# A two-helix interface against a Euechinoidea C2 domain-containing protein

The starting design is a 72-residue minibinder that lays two helices against a C2 domain-containing protein from Euechinoidea. The target sequence may represent just one domain of that protein.

Target: MITGNLGRLLISLAYLPSLERLSCVILRAKDVKCEKGTNVSSLETYVKVTLMCGVDKVKSRKTAIIRGTDNPVYTESLCFVVPMSYIDETSLVIQLTQHAQLKKDKILGQVILGPYIYTQGSAISHWGKMLARREAAKQWHNLYL

Starting design: SEELRKKIAKQKKIIKKLEKKLEKAQDAKPKSKKGKKKQKARIRFLKAVLRIQIRIFVELEDQLRALLKAAQ

Computed backbone of the complex, before any changes:
């Protein structure tokens, strides 16, 4: 059993091959575990999404910072250009990150979406639904370190 | 219990493939700063993926162990 005590992230995925557009909408998170010693009222979070081709980073995009909650609502679309010839080698590394003013930002939890060699379970089924459907598929994901 | 054993075997194969990719990335000897940054990113990604897959493997083994113990 996978323990998801780092929170959950609601993500919507769509791939439009004719536009070569992979859309990753970061909707919201629930029950985020902030760094020890952080009050929720001062918590600042964002989500970083990194597009991978095979094992190589291609591009990263970030949501805006949401403050003062461990149940943030982002509702932000992060889009990438992904040619159809590369979609089978594509994965997304999605990192819920605590922002810090005077020290290094900290990853609070992550999920990897993509082909089965890099992920499995509900994450692979979400990726499969995205590839098989013409409309966006929305799904909750448990976060891990 | 046969379903769990199949999942464990599949997970072992995935982990072995990832370990080979990680070893290849670690053994590369890039000469430029750009190449060194790419190598670091590859290693970081593969370690993160491998951590997830190993965690799942351990959980599957725990499930099988509990199932076999309950059958006694």
């Amino acid at each position: 059993m996978i323990t998801g005590n780092l929170g959950r992230l609601l993500i919507s995925l769509a791939y439009l091959p004719s536009l070569e557009r992979l859309s990753c909408v970061i909707l919201r998170a629930k029950d985020v575990k902030c760094e020890k010693g952080t009050n929720v009222s001062s918590l600042e979070t964002y989500v970083k999404v990194t597009l991978m081709c095979g094992v190589d980073k291609v591009k990263s995009r970030k949501t805006a910072i949401i403050r003062g909650t461990d149940n943030p609502v982002y509702t932000e679309s992060l889009c990438f250009v992904v040619p159809m010839s590369y979609i089978d080698e594509t994965s997304l590394v999605i990192q819920l990150t605590q922002h810090a003013q005077l020290k290094k930002d900290k990853i609070l939890g992550q999920v990897i979406l993509g082909p089965y060699i890099y992920t499995q379970g509900s994450a692979i089924s979400h990726w499969g639904k995205m590839l098989a459907r013409r409309e966006a598929a929305k799904q909750w994901h448990n976060l891990y370190l | 219990s046969e379903e769990l054993r199949k999942k464990i075997a599949k997970q072992k194969k995935i982990i072995k493939k990832l370990e080979k990719k990680l070893e290849k990335a670690q053994d590369a000897k890039p000469k430029s700063k750009k190449g060194k940054k790419k190598q670091k990113a590859r290693i970081r990604f593969l370690k993160a993926v491998l951590r997830i897959q190993i965690r799942i493997f351990v959980e599957l083994e725990d499930q099988l162990r509990a199932l076999l113990k309950a059958a006694q």

Helix 1 follows a target loop. Binder I14, K17, L18 and K21 gather around target I117, with I14 also reaching target Y116 and L18 reaching target Y118. Binder Q11 hydrogen-bonds to target Q120.

Helix 2 crosses the neighboring strands. At one end, binder R42 forms a salt bridge with target D56, and binder L46 rests against target V55. Binder F45 covers target M52, V55, V93 and Y118, while binder V49 and I52 meet target I112. Farther along, binder R51 and R55 lie against target L145, and binder I56 against target Q120.

All structures and binding changes here come from computation, with none measured in the lab. Each variant carries replacements in the binder and is compared with the working design, the most favorable one up to that point.

## Helix 2 and the adjoining target loop

Q11E+R55E is predicted to be deleterious. Originally, binder Q11 bonds to target Q120 and binder R55 touches target L145. The variant cannot be placed reliably, so its contacts are unknown. Glutamate lacks glutamine's hydrogen-bond donor and reverses arginine's charge, and either change could be responsible.

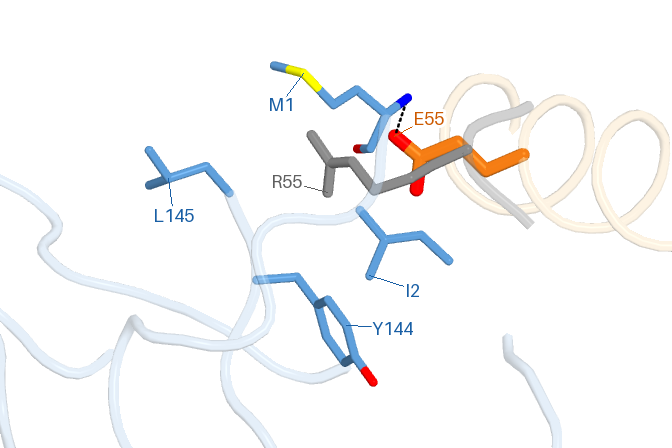
R55E near target M1, I2, Y144 and L145, with the old side chain in gray, the new one in orange and target residues in blue. Each close-up shows one of several predicted models, with close polar atoms joined by dashes; the text follows the consensus of the predictions, so the two can differ.

With F45V+L46Y+R55E, predicted affinity decreases. No dependable binding arrangement emerges. Valine probably cannot span the hydrophobic patch that the F45 ring covers, and tyrosine adds bulk beside target V55. R55E recurs, again with companions, so its own effect remains unresolved.

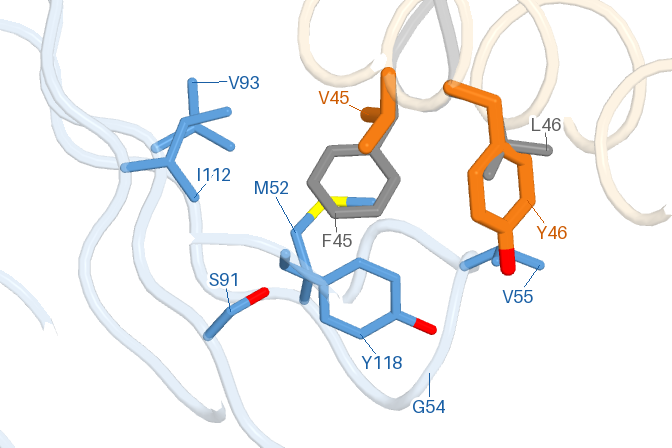
F45V and L46Y, laid onto the earlier design's pose, near target M52, V55, V93 and Y118.

L18A+V49I also lowers predicted affinity. Both original residues touch target Y118, L18 alongside target I117 and V49 alongside target I112. The variant's placement is uncertain, but trimming one side chain while enlarging the other may upset the fit around that tyrosine.

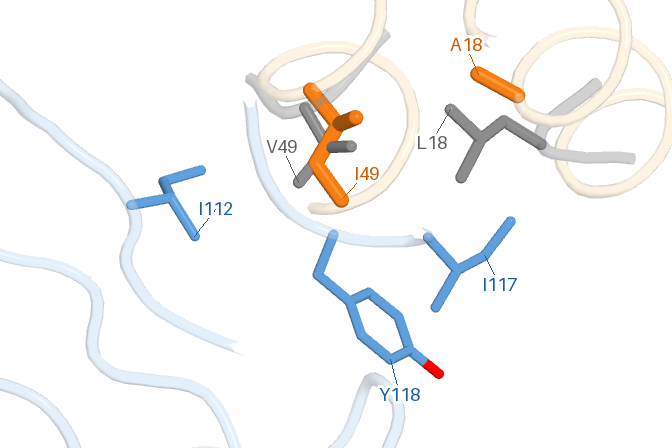
V49I and L18A beside target I112, I117 and Y118.

The prediction for Q53D+I56L is deleterious. Binder Q53 only grazes the target loop from Y116 to Q120, and binder I56 leans on target Q120. No trustworthy new contacts are available. Aspartate could be a poor neighbor for the loop's backbone carbonyls, although leucine's different branching may matter too.

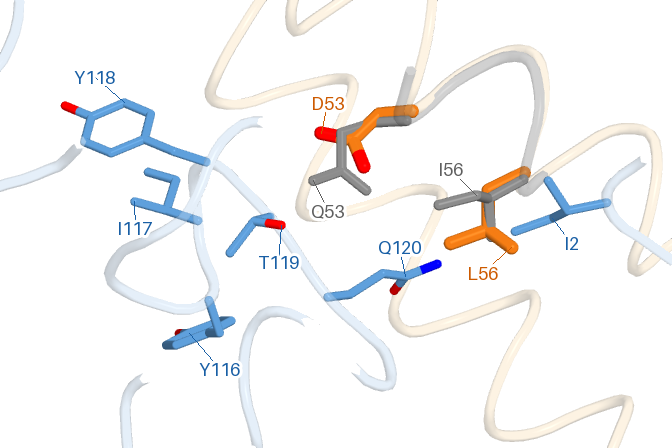
Q53D and I56L, laid onto the earlier design's pose, beside the target loop from Y116 to Q120.

Predicted affinity falls with L18W+R42I. This variant also lacks a convincing docked position. Tryptophan may be too large for the place leucine occupies against target I117 and Y118, and isoleucine cannot reproduce arginine's salt bridge to target D56. The starting design remains the working design.

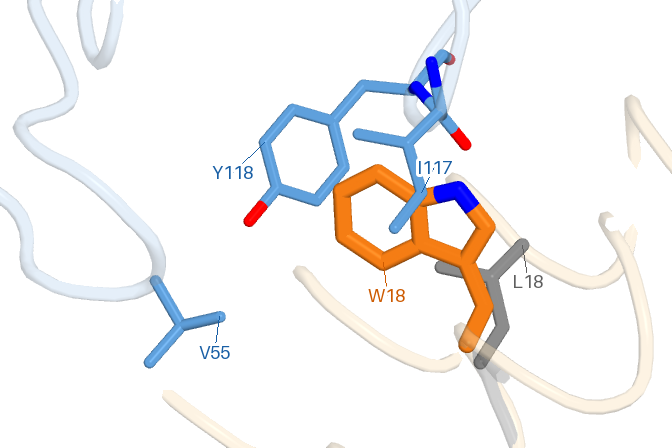
L18W, laid onto the earlier design's pose, near target V55, I117 and Y118.

## Around target I117, Y118 and I112

K10Q+K21M is predicted to be neutral. Position 10 loses a marginal contact with target Y116, while M21 keeps lysine's contact with target I117 and adds Y118. The extra nonpolar contact brings no evident net benefit, and the pair is not retained.

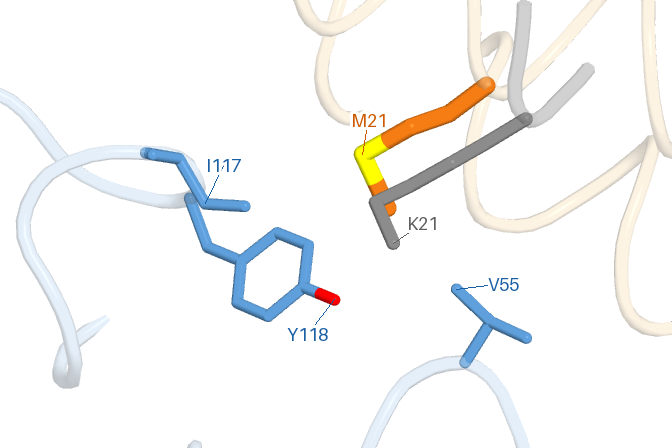
K21M near target V55, I117 and Y118.

L18N+A48I is predicted to be beneficial. N18 still touches target Y118, but exchanges leucine's packing against target I117 for a hydrogen bond to that residue's backbone. Where A48 scarcely reached target Q110, I48 lies against both Q110 and I112. Elsewhere, binder K21 gains a hydrogen bond to target Y118 and binder Q53 one to the target I117 backbone, while binder I52 leaves target I112.

A plausible reading is that the amide satisfies exposed loop backbone while isoleucine fills space over the strands, though their contributions cannot be separated. Both replacements enter the working design.

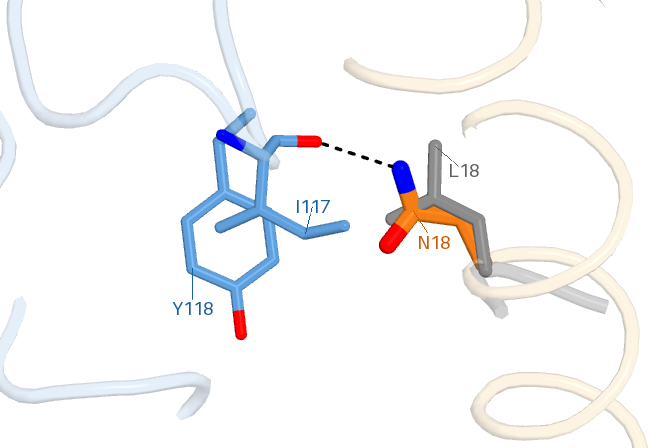
L18N beside target I117 and Y118.

N18Y+K21F+I52L brings a large decrease in predicted affinity. The replacements remove the amide that bonds to the target I117 backbone and the amine that bonds to target Y118. They also reshape position 52, which in the working design touches target Q120 and Y144. With no reliable model of the complex, crowding by the two new rings is only a possibility.

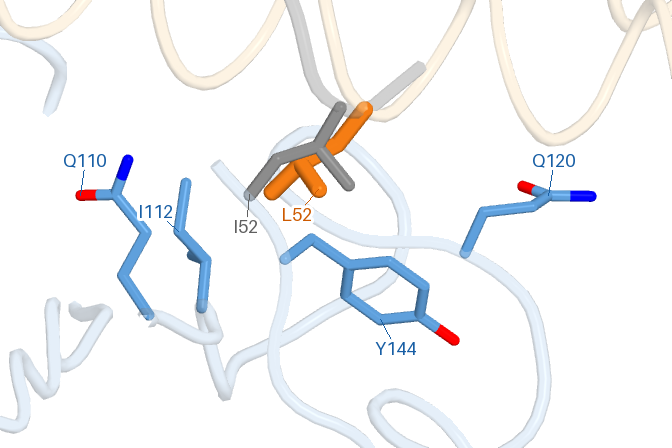
I52L among target Q110, I112, Q120 and Y144.

For I14L+Q53N, predicted affinity decreases. L14 touches target Y116 and I117 just as isoleucine does. However, the shorter N53 loses glutamine's hydrogen bonds to the backbone of target I117 and T119, and merely brushes target Y118. Binder K21 also loses its bond to target Y118, and binder E59 its contact with target I2. New contacts from binder K10, K21 and I52 apparently do not compensate in this combination.

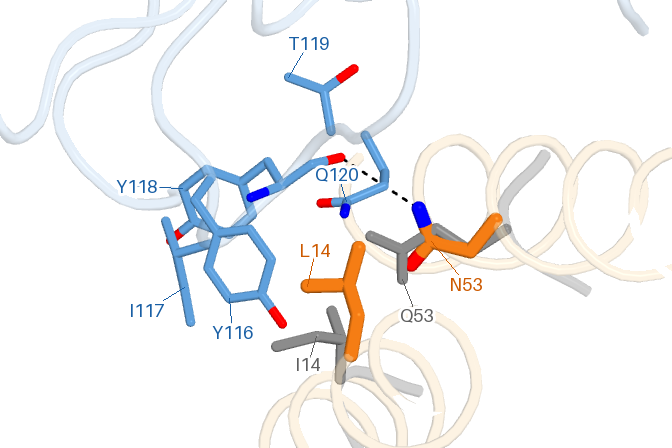
I14L and Q53N beside the target loop from Y116 to Q120.

## The target's strands and termini

I14P+F45R+I48V is predicted to be deleterious. The binder adopts a different pose, in which none of these positions keeps a consistent target contact. Proline can disrupt helix 1, arginine puts a charge where F45 covers hydrophobic residues, and valine shortens the reach toward target Q110 and I112. Any of these could contribute to the displacement.

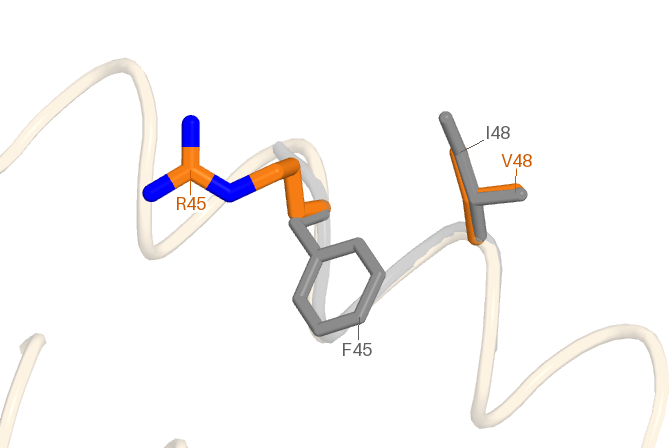
F45R and I48V, with the old binder laid onto the new pose and no target residue close enough to be drawn.

Predicted affinity drops sharply with K10Q+I52V. Position 10's contact with target Y116 becomes marginal. V52 keeps target Y144 but loses Q120, and binder R55 picks up Y144. Since K10Q appeared earlier in a neutral pair, suspicion falls on the smaller side chain at 52, although the background and partner replacement differ.

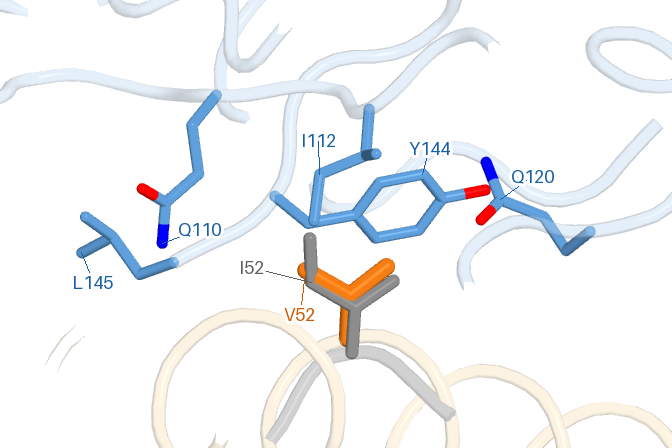
I52V among target Q110, I112, Q120 and Y144.

L46A+E59M is predicted to be strongly deleterious. In the working design, L46 touches target V55 and E59 touches target I2, whereas the variant has no well-defined placement. Alanine may leave a gap beside the hydrophobic patch, and methionine removes a charge near the target's N-terminus. Neither explanation is tested alone.

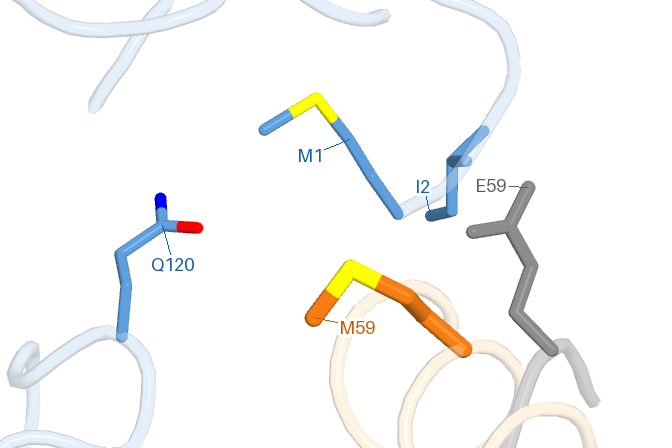
E59M near target M1, I2 and Q120.

With A41N+L50I+L67A, predicted affinity increases. N41 reaches target K57, where alanine made no persistent contact, and a polar amide is a reasonable neighbor for lysine. Positions 50 and 67 have no lasting target contact before or after, so any effect from them is presumably indirect. Binder I52 regains target I112, and binder R55 regains target L145. All three replacements are carried forward.

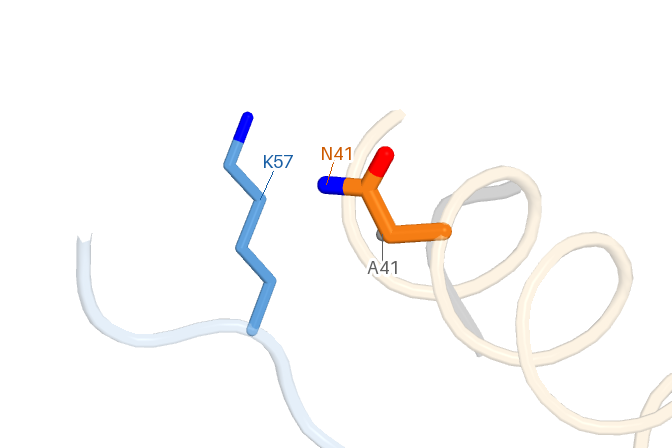
A41N beside target K57.

K17F+I48M decreases predicted affinity. F17 keeps lysine's contact with target I117, and M48 adds target V93 to Q110 and I112. Binder I52 gains target Q110, and binder E59 bonds to target Y144. Against this, binder N18, N41 and R42 lose packing with target Y118, K57 and D56, respectively. The larger side chains may improve local coverage at the expense of the wider fit.

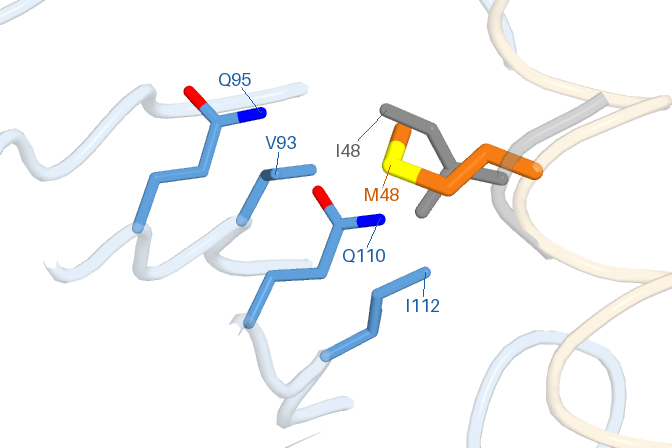
I48M among target V93, Q95, Q110 and I112.

## The polar edges of the site

R42A+D62S leaves predicted affinity essentially unchanged. A42 still touches target V55 but gives up the salt bridge to target D56. S62 grazes target M1, where aspartate had no regular contact, and binder R55 loses target L145. The salt bridge therefore looks dispensable, at least in this pairing. The working design keeps R42 and D62.

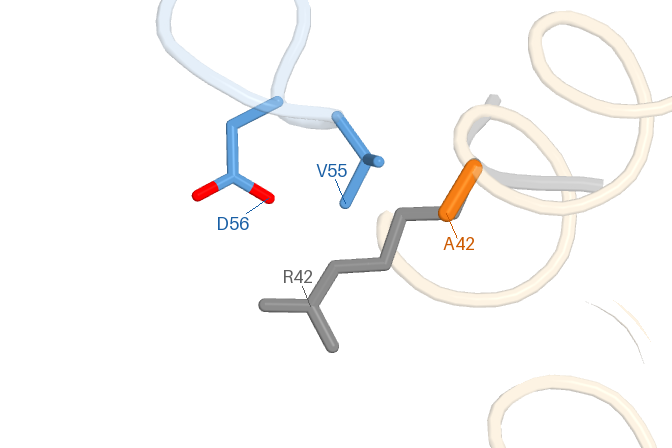
R42A beside target V55 and D56.

Q11S+Q53N is predicted to be strongly beneficial. Q11 has no stable target contact in the working design, whereas S11 hydrogen-bonds to target Q120. The hydrogen bond from position 53 moves from the backbone of target I117 to that of Y118. Binder I14 trades target Y116 and I117 for Y118 and T119, binder K10 gains target Q120, and binder K17 leaves target I117.

The two shorter polar side chains seem to let the loop settle differently against the helices. Q53N also appeared in an unfavorable pair with I14L, so its value may depend on its neighbors, or S11 may supply the gain. Both replacements are kept.

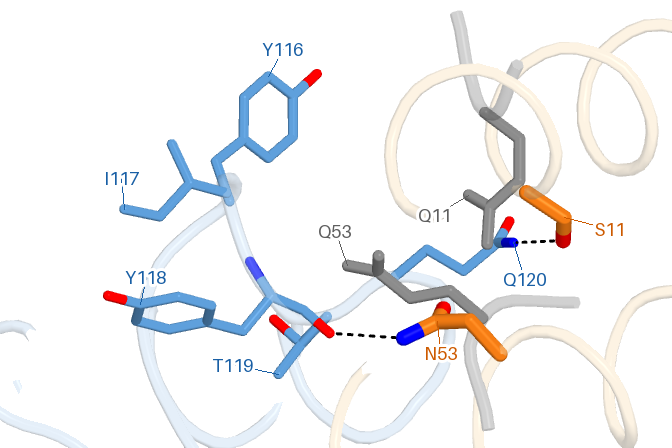
Q53N and Q11S beside the target loop from Y116 to Q120.

## What the target favors

The best design overall carries Q11S+L18N+A41N+A48I+L50I+Q53N+L67A. Its predicted binding is far better than that of the starting design, and its interface is modelled with confidence.

Final design: SEELRKKIAKSKKIIKKNEKKLEKAQDAKPKSKKGKKKQKNRIRFLKIVIRINIRIFVELEDQLRAALKAAQ

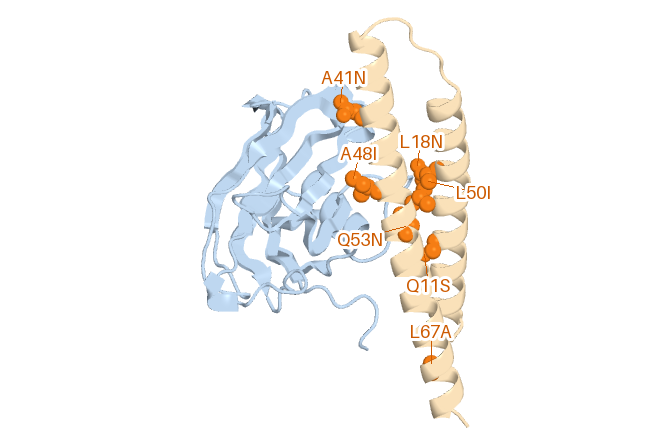
The whole final complex, with the target in pale blue, the binder in pale orange and side chains that differ from the start as orange spheres.

The predictions favor a hydrophobic center on helix 2. Binder F45 supplies an aromatic ring over target M52, V55, V93 and Y118. Binder L46, I48, V49 and I52 extend aliphatic coverage from target V55 through I112 to Y144. Every variant that shrinks position 45, 46, 48 or 52 is predicted to bind less well, although each includes other replacements.

Along the target loop, the predictions favor compact polar side chains: binder S11 bonding to target Q120, and binder N18 and N53 bonding to the backbone of target I117 and Y118. Binder I14 provides nonpolar packing beside them. At the edges, binder N41 meets target K57 and binder E59 bonds to target Y144, while the salt bridge from binder R42 appears optional.

The unfavorable combinations argue for avoiding aromatic rings at binder 18, proline at 14, a charge at 45, and acidic residues at 11, 53 and 55. Extra hydrophobic bulk at 17 and 21 shows no predicted advantage in the combinations tried.